# An antibody Fv against a PTS EIIB type-1 domain-containing protein

The target, a PTS EIIB type-1 domain-containing protein: MSQAQQIVDALGGFDNIVEIEPCITRLRCELEDASVVDEAALKSAGAHGVLVMGDTVQVIVGPNADNISEDIEDLR

The starting Fv, numbered sequentially along each chain: VH: QVQLVQSGAEVKKPGASVKVSCKASGYTFTDGGMNWVRQAPGQGLEWIGWIRPAYGNTKYNEKFKGRVTMTRDTSISTAYMELSRLRSDDTAVYYCATGGKRSFLKMLYWGQGTLVTVSS VL: DIQMTQSPSSLSASVGDRVTITCKASQNIDDDLAWFQQKPGKAPKALIYSATTLQSGVPSRFSGSGSGTDFTLTISSLQPEDFATYYCQQDFVTPPTFGQGTKLEIK

This is the structural model for those sequences.
Amino acid sequence: MSQAQQIVDALGGFDNIVEIEPCITRLRCELEDASVVDEAALKSAGAHGVLVMGDTVQVIVGPNADNISEDIEDLR
Amino acid sequence: QVQLVQSGAEVKKPGASVKVSCKASGYTFTDGGMNWVRQAPGQGLEWIGWIRPAYGNTKYNEKFKGRVTMTRDTSISTAYMELSRLRSDDTAVYYCATGGKRSFLKMLYWGQGTLVTVSS
Amino acid sequence: DIQMTQSPSSLSASVGDRVTITCKASQNIDDDLAWFQQKPGKAPKALIYSATTLQSGVPSRFSGSGSGTDFTLTISSLQPEDFATYYCQQDFVTPPTFGQGTKLEIK
């Protein structure tokens, strides 16, 4: 399973993902319901940190954030 | 270049609704988000919400939830914001703003503004 | 919600002055901070995004600095056309929020 797919699953699947924006080393994720986010799964998928604020979730993935974001869009 | 052109000024009575349009050009309308922001006379800027034109999904500031509806028509690259049950403190200039491609909260390009006056 | 507090609320300065305006976020927003200029009767104009990146067409006398919670907009040599109100805005989380504004007046 790809890193992109692991991240999507940990965010609750595409039905839960409103948008993902790459911000250099972070993915800024707008979600329908952030309470279903699996932080442990995100860290297992390579996230260095996860910050949940309301329905916005910041996933710190390092310098490949742009590539990861593109890989996620390719799965849609 | 990127240009956002809004509909003209409106005068409304309390209880009415207003629908402001924002026509985008100079970028692919479906690539990013469209924000709506208002400014009451002599006051600061207040975010109302955003719409993702590609899918039509929205996020609204809780202050406006239940009174605001954002829509779009991708065939004419136009976003709409409708505010219902207007009251006098809704008098403001209403702006659309976008960051362009794959940016939903950035507001790098602004429409010229639409004055909505609510008076009895 | 993240509160954005600007300082000062207003200031008077002369052409040629170096001006600084600060913006403080109620929590860490990394570098997800924009600065806007607004003249009376006009839409806001983006000056800086991502804390330090100058928007296309903006004069180089404008610069931004800071990260985390404390941010500064600097005008290195004030020009007559720079008298305006300046706003900061975070785009780290929804809802994006604005500072209350700083009015820059000619002395």

All structures and binding outcomes here are computed predictions, not measurements.

Round 1. The sequence with Q to P at light-chain position 27, in CDR-L1, is predicted to bind more tightly than the start. The glutamine rests against target M53, whereas the proline makes no lasting contact, so the contacts do not explain the gain. Proline may steady the loop by restricting its backbone. This variant becomes the incumbent.

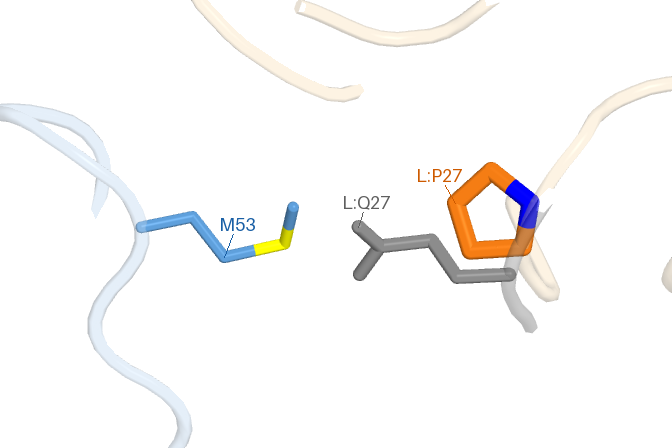
Q to P at light-chain position 27 beside target M53, with the old side chain gray, the new one orange and target residues blue. The close-ups each come from a single predicted structure, whose polar contacts are dashed; a bond that most other predictions lack is treated as absent in the text.

Round 2. For a variant pairing D to K at light-chain position 30 with D to W at light-chain position 32, we would expect much weaker binding than the incumbent's. Both CDR-L1 aspartates form salt bridges with target R26, and the variant cannot be placed reliably on the target. Trading two acids for a positive charge and a bulky ring probably suits that arginine poorly, though the swaps cannot be judged separately. Both are dropped.

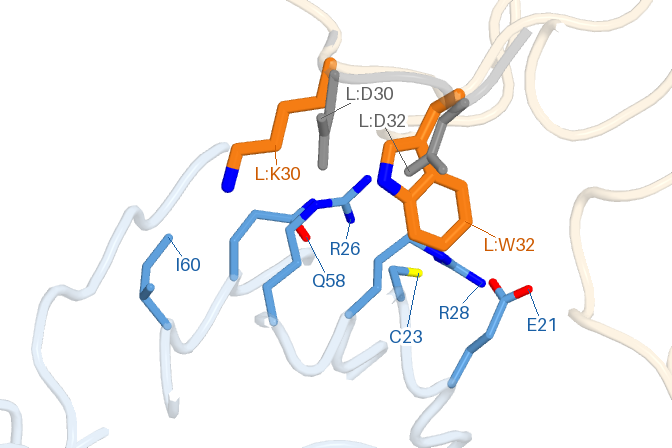
D to K at light-chain position 30 and D to W at 32, overlaid on the earlier pose near target R26 and R28.

Round 3. In simulations of the complex, D to N at light-chain position 32 binds far less favorably than the incumbent. Asparagine keeps the shape of aspartate but lacks the charge for a salt bridge with target R26, and no dependable pose emerges. The charge itself therefore seems to matter, and D32 stays.

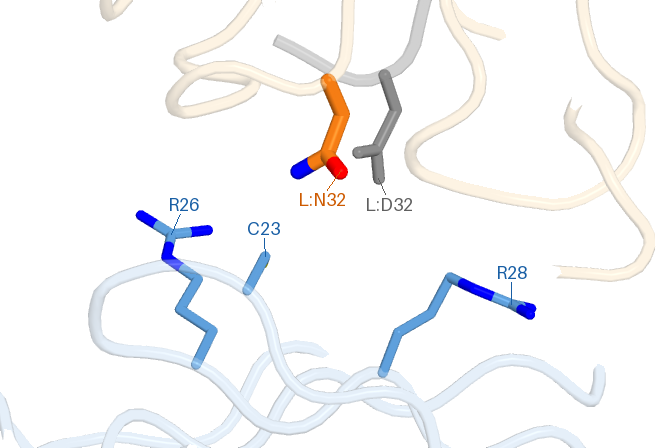
D to N at light-chain position 32, with target C23, R26 and R28.

Round 4. The predicted effect of R to W at heavy-chain position 52, together with L to Y at heavy-chain position 105, is to reduce binding sharply. In the incumbent, R52 of CDR-H2 lies near the like-charged target R76, and L105 of CDR-H3 leans on target R28. Removing a repulsion might seem helpful, yet the variant's placement is uncertain. Either ring may fit poorly, and neither is kept.

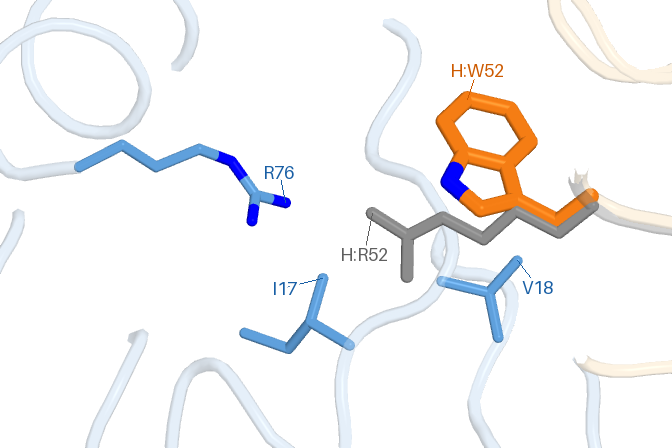
R to W at heavy-chain position 52, overlaid on the earlier pose near target I17, V18 and R76.

Round 5. The variant with T to R at light-chain position 94 is modelled as a much worse binder than the incumbent. This CDR-L3 threonine nestles against target E30 and hydrogen-bonds to it, with a further backbone hydrogen bond to target T56. Arginine could in principle pair with the glutamate, but no convincing pose results, perhaps because it is too long for the space. T94 remains.

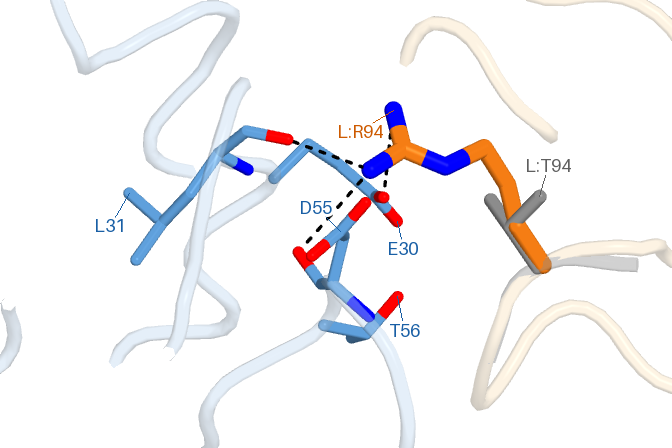
T to R at light-chain position 94, with target E30, L31, D55 and T56.

Round 6. After R to M at heavy-chain position 102, in CDR-H3, the predicted interface is about as stable as before. Arginine and methionine each only graze target E19, so in this pose the charge appears to contribute little. The incumbent stands.

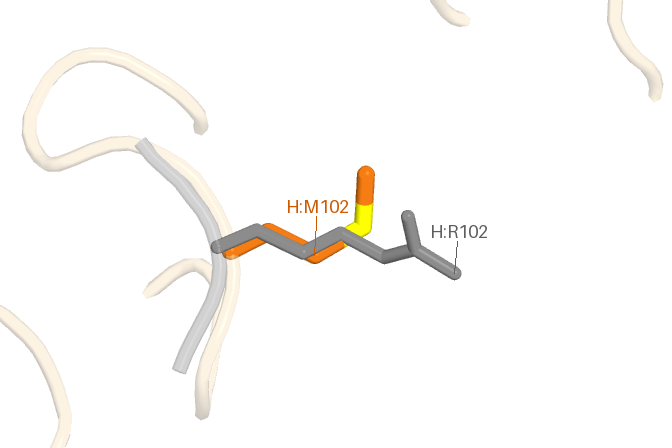
R to M at heavy-chain position 102, with no target residue near enough to draw.

Round 7. The sequence with Y to W at heavy-chain position 55, in CDR-H2, is predicted to bind more tightly than the incumbent. The tyrosine has no consistent contact, but the tryptophan lies against target R76, and its broad ring is a natural partner for arginine. Elsewhere, light-chain D91 gains a salt bridge and a backbone hydrogen bond to target R28, while heavy-chain L105 leaves that arginine and heavy-chain K106 brings a like charge near it. The benefit may come partly from this resettling. W55 is carried forward.

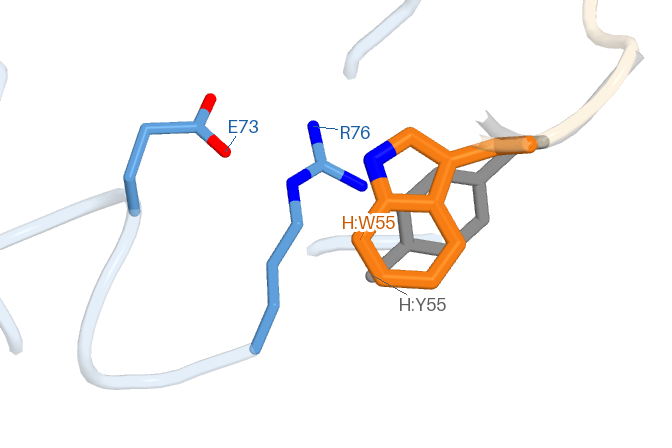
Y to W at heavy-chain position 55 near target E73 and R76, with the old binder overlaid on the new pose.

Round 8. With R to Y at heavy-chain position 102, we would expect binding far weaker than the incumbent's. The arginine now brushes target E21, P22, S69, E70 and E73, whereas tyrosine brushes only E21. Heavy-chain S103 gains a hydrogen bond to target E21 and heavy-chain K106 moves clear of target R28, but heavy-chain K59 loses its packing and salt bridge with target E30. Since methionine was tolerated earlier, a rigid ring may be more to blame than the missing charge. R102 stays.

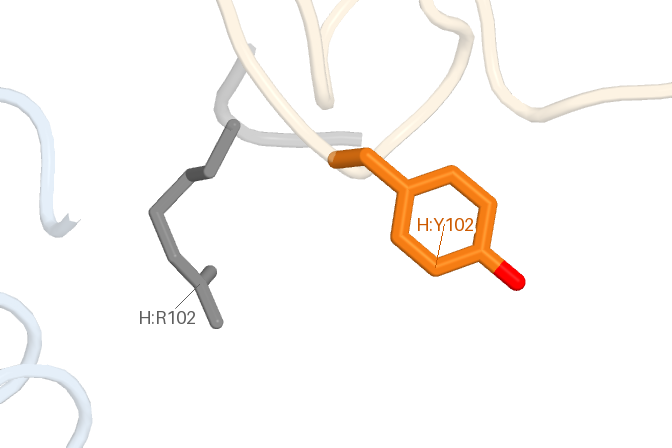
R to Y at heavy-chain position 102, with the old binder overlaid on the new pose and no target residue near enough to draw.

Round 9. In the modelled complex, R to G at heavy-chain position 102 binds much less favorably than the incumbent. Glycine has no side chain to reach the acidic patch that arginine skims, it may loosen the loop, and the pose becomes unreliable. The swaps here together suggest a preference for a long, flexible side chain. The arginine is retained.

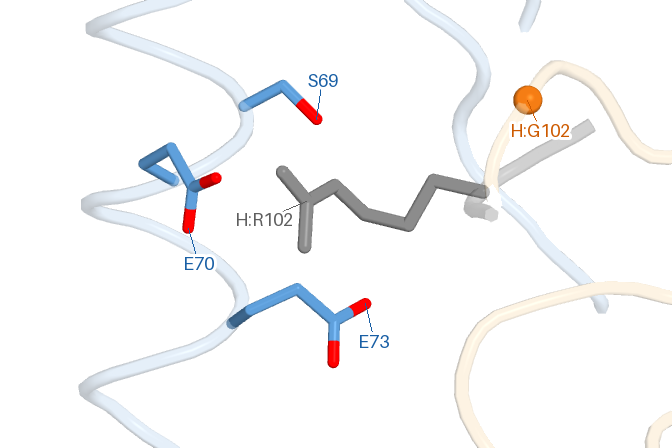
R to G at heavy-chain position 102, overlaid on the earlier pose near target S69, E70 and E73.

Round 10. What F to Q at light-chain position 92 does to predicted binding is reduce it greatly. This CDR-L3 phenylalanine covers target L51, M53 and Q58, all on strands, and makes a backbone hydrogen bond to Q58. With glutamine there is no trustworthy placement, probably because a polar side chain covers this largely nonpolar patch poorly. The swap is rejected.

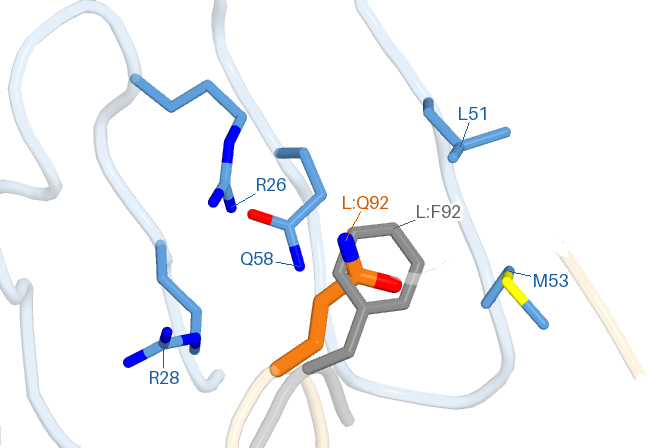
F to Q at light-chain position 92, overlaid on the earlier pose near target L51, M53 and Q58.

Round 11. The variant with W to D at heavy-chain position 55 is computed to be a far worse binder than the incumbent. The packing on target R76 disappears, and aspartate forms no lasting contact despite its complementary charge. Heavy-chain W50 shifts from target E19 to E30, and heavy-chain K59 loses its hold on E30. Reach and ring area seem to count for more here than charge, so W55 stays.

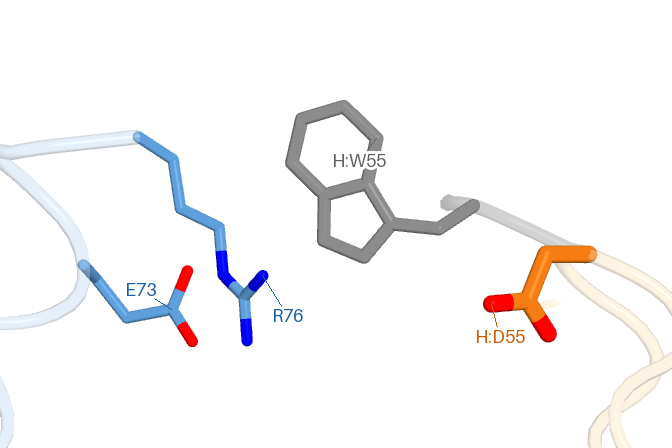
W to D at heavy-chain position 55, with target E73 and R76.

Round 12. After L to G at heavy-chain position 105 and F to W at light-chain position 92, the predicted interface is more stable than the incumbent's. The leucine only grazes target E21, and glycine makes no regular contact. The tryptophan keeps the packing on target L51 and Q58 and the backbone hydrogen bond, while exchanging target M53 for R26. CDR-H3 also rearranges: R102 settles on target E19, S103 on target E21, and F104 moves from those glutamates to target R28, which heavy-chain K106 no longer approaches. A wider ring and a roomier loop could each help, but neither can be credited alone. Both enter the incumbent.

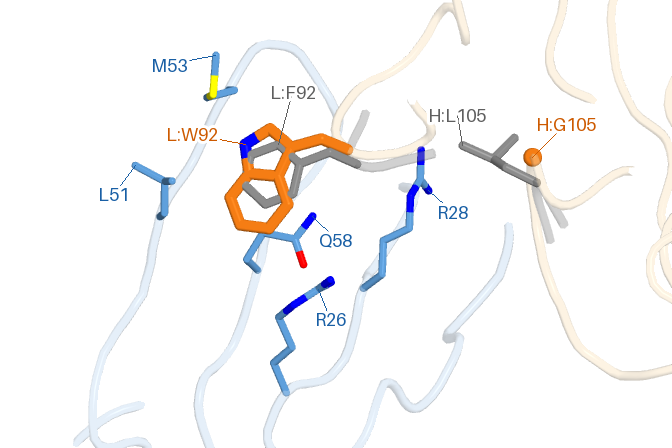
F to W at light-chain position 92 and L to G at heavy-chain position 105, with target R26, R28, L51, M53 and Q58.

Round 13. The sequence with G to R at heavy-chain position 105 is predicted to bind far more loosely than the incumbent. Unlike glycine, the arginine engages the target, with a salt bridge to E30, a backbone hydrogen bond to E21 and packing against the like-charged R28. Heavy-chain F104 regains target E19, but heavy-chain R102 loses its packing on target E19 and E73 and its hydrogen bond to the backbone of target I20. Repulsion and the disturbed neighbor probably outweigh the new contacts. G105 is kept.

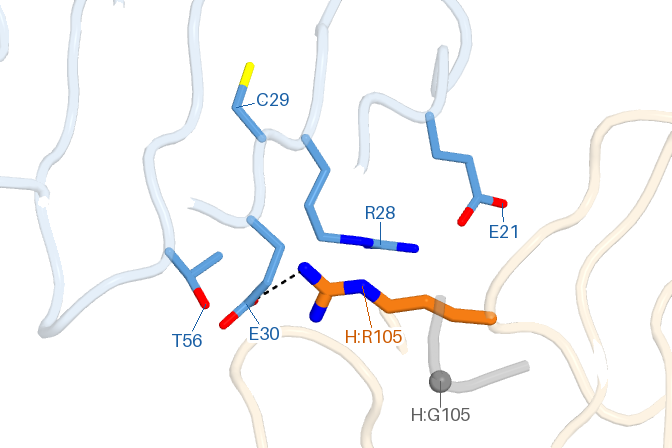
G to R at heavy-chain position 105, with target E21, R28 and E30.

Round 14. For N to H at heavy-chain position 57, we would expect much weaker binding than the incumbent's. This CDR-H2 asparagine hydrogen-bonds to the backbone of target V18, and the histidine variant finds no well-defined pose. A bond to backbone demands precise geometry, which the larger ring may be unable to match. N57 remains.

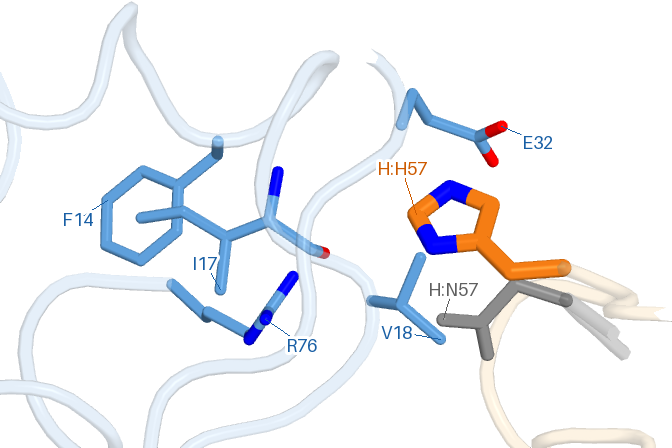
N to H at heavy-chain position 57, with target I17, V18 and E32.

Round 15. In simulations, W to E at light-chain position 92 binds far less favorably than the incumbent. The tryptophan spans target R26, L51 and Q58. Glutamate might complement the arginine, but it offers little nonpolar surface, and the model cannot place the variant with confidence. As with glutamine, losing the aromatic ring is the likely cause. The incumbent is unchanged.

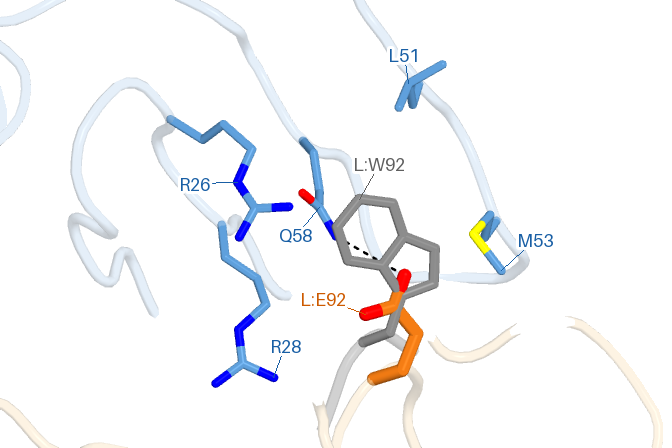
W to E at light-chain position 92, with target R26, R28, L51, M53 and Q58.

The best design overall is that of round 12, with light-chain P27 and W92 and heavy-chain W55 and G105. It is predicted to bind far better than the start, with moderate confidence in the interface.

Its sequence: VH: QVQLVQSGAEVKKPGASVKVSCKASGYTFTDGGMNWVRQAPGQGLEWIGWIRPAWGNTKYNEKFKGRVTMTRDTSISTAYMELSRLRSDDTAVYYCATGGKRSFGKMLYWGQGTLVTVSS VL: DIQMTQSPSSLSASVGDRVTITCKASPNIDDDLAWFQQKPGKAPKALIYSATTLQSGVPSRFSGSGSGTDFTLTISSLQPEDFATYYCQQDWVTPPTFGQGTKLEIK

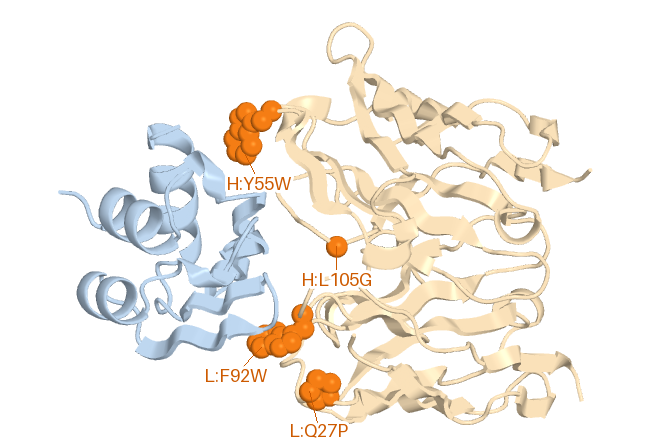
The final complex, with the target pale blue, the binder pale orange and side chains that differ from the start as orange spheres.

The predictions favor acids facing the target's strand arginines, with light-chain D30, D31 and D32 around R26 and light-chain D91 at R28. The target's acids are met by heavy-chain bases: R52 pairs with E19 and E73, K59 with E30 and D55, R102 with E70 and E73, and K106 with E21. Several of these pairings are seen in the model but never tested singly.

The models also favor large aromatic rings at light-chain 92, over target L51 and Q58, and at heavy-chain 55, against target E73 and R76. Compact polar residues suit light-chain 94 and heavy-chain 57, where they hydrogen-bond to target E30 and the V18 backbone. Heavy-chain 102 appears to need length and flexibility, while heavy-chain G105 and light-chain P27 are accommodated without steady contact.

The swaps to avoid, by these predictions, are those that neutralize light-chain D32, replace either key ring with a smaller polar side chain, enlarge the compact hydrogen bonders, or put arginine at heavy-chain 105. An opposite charge nearby seems no substitute for a side chain that fits.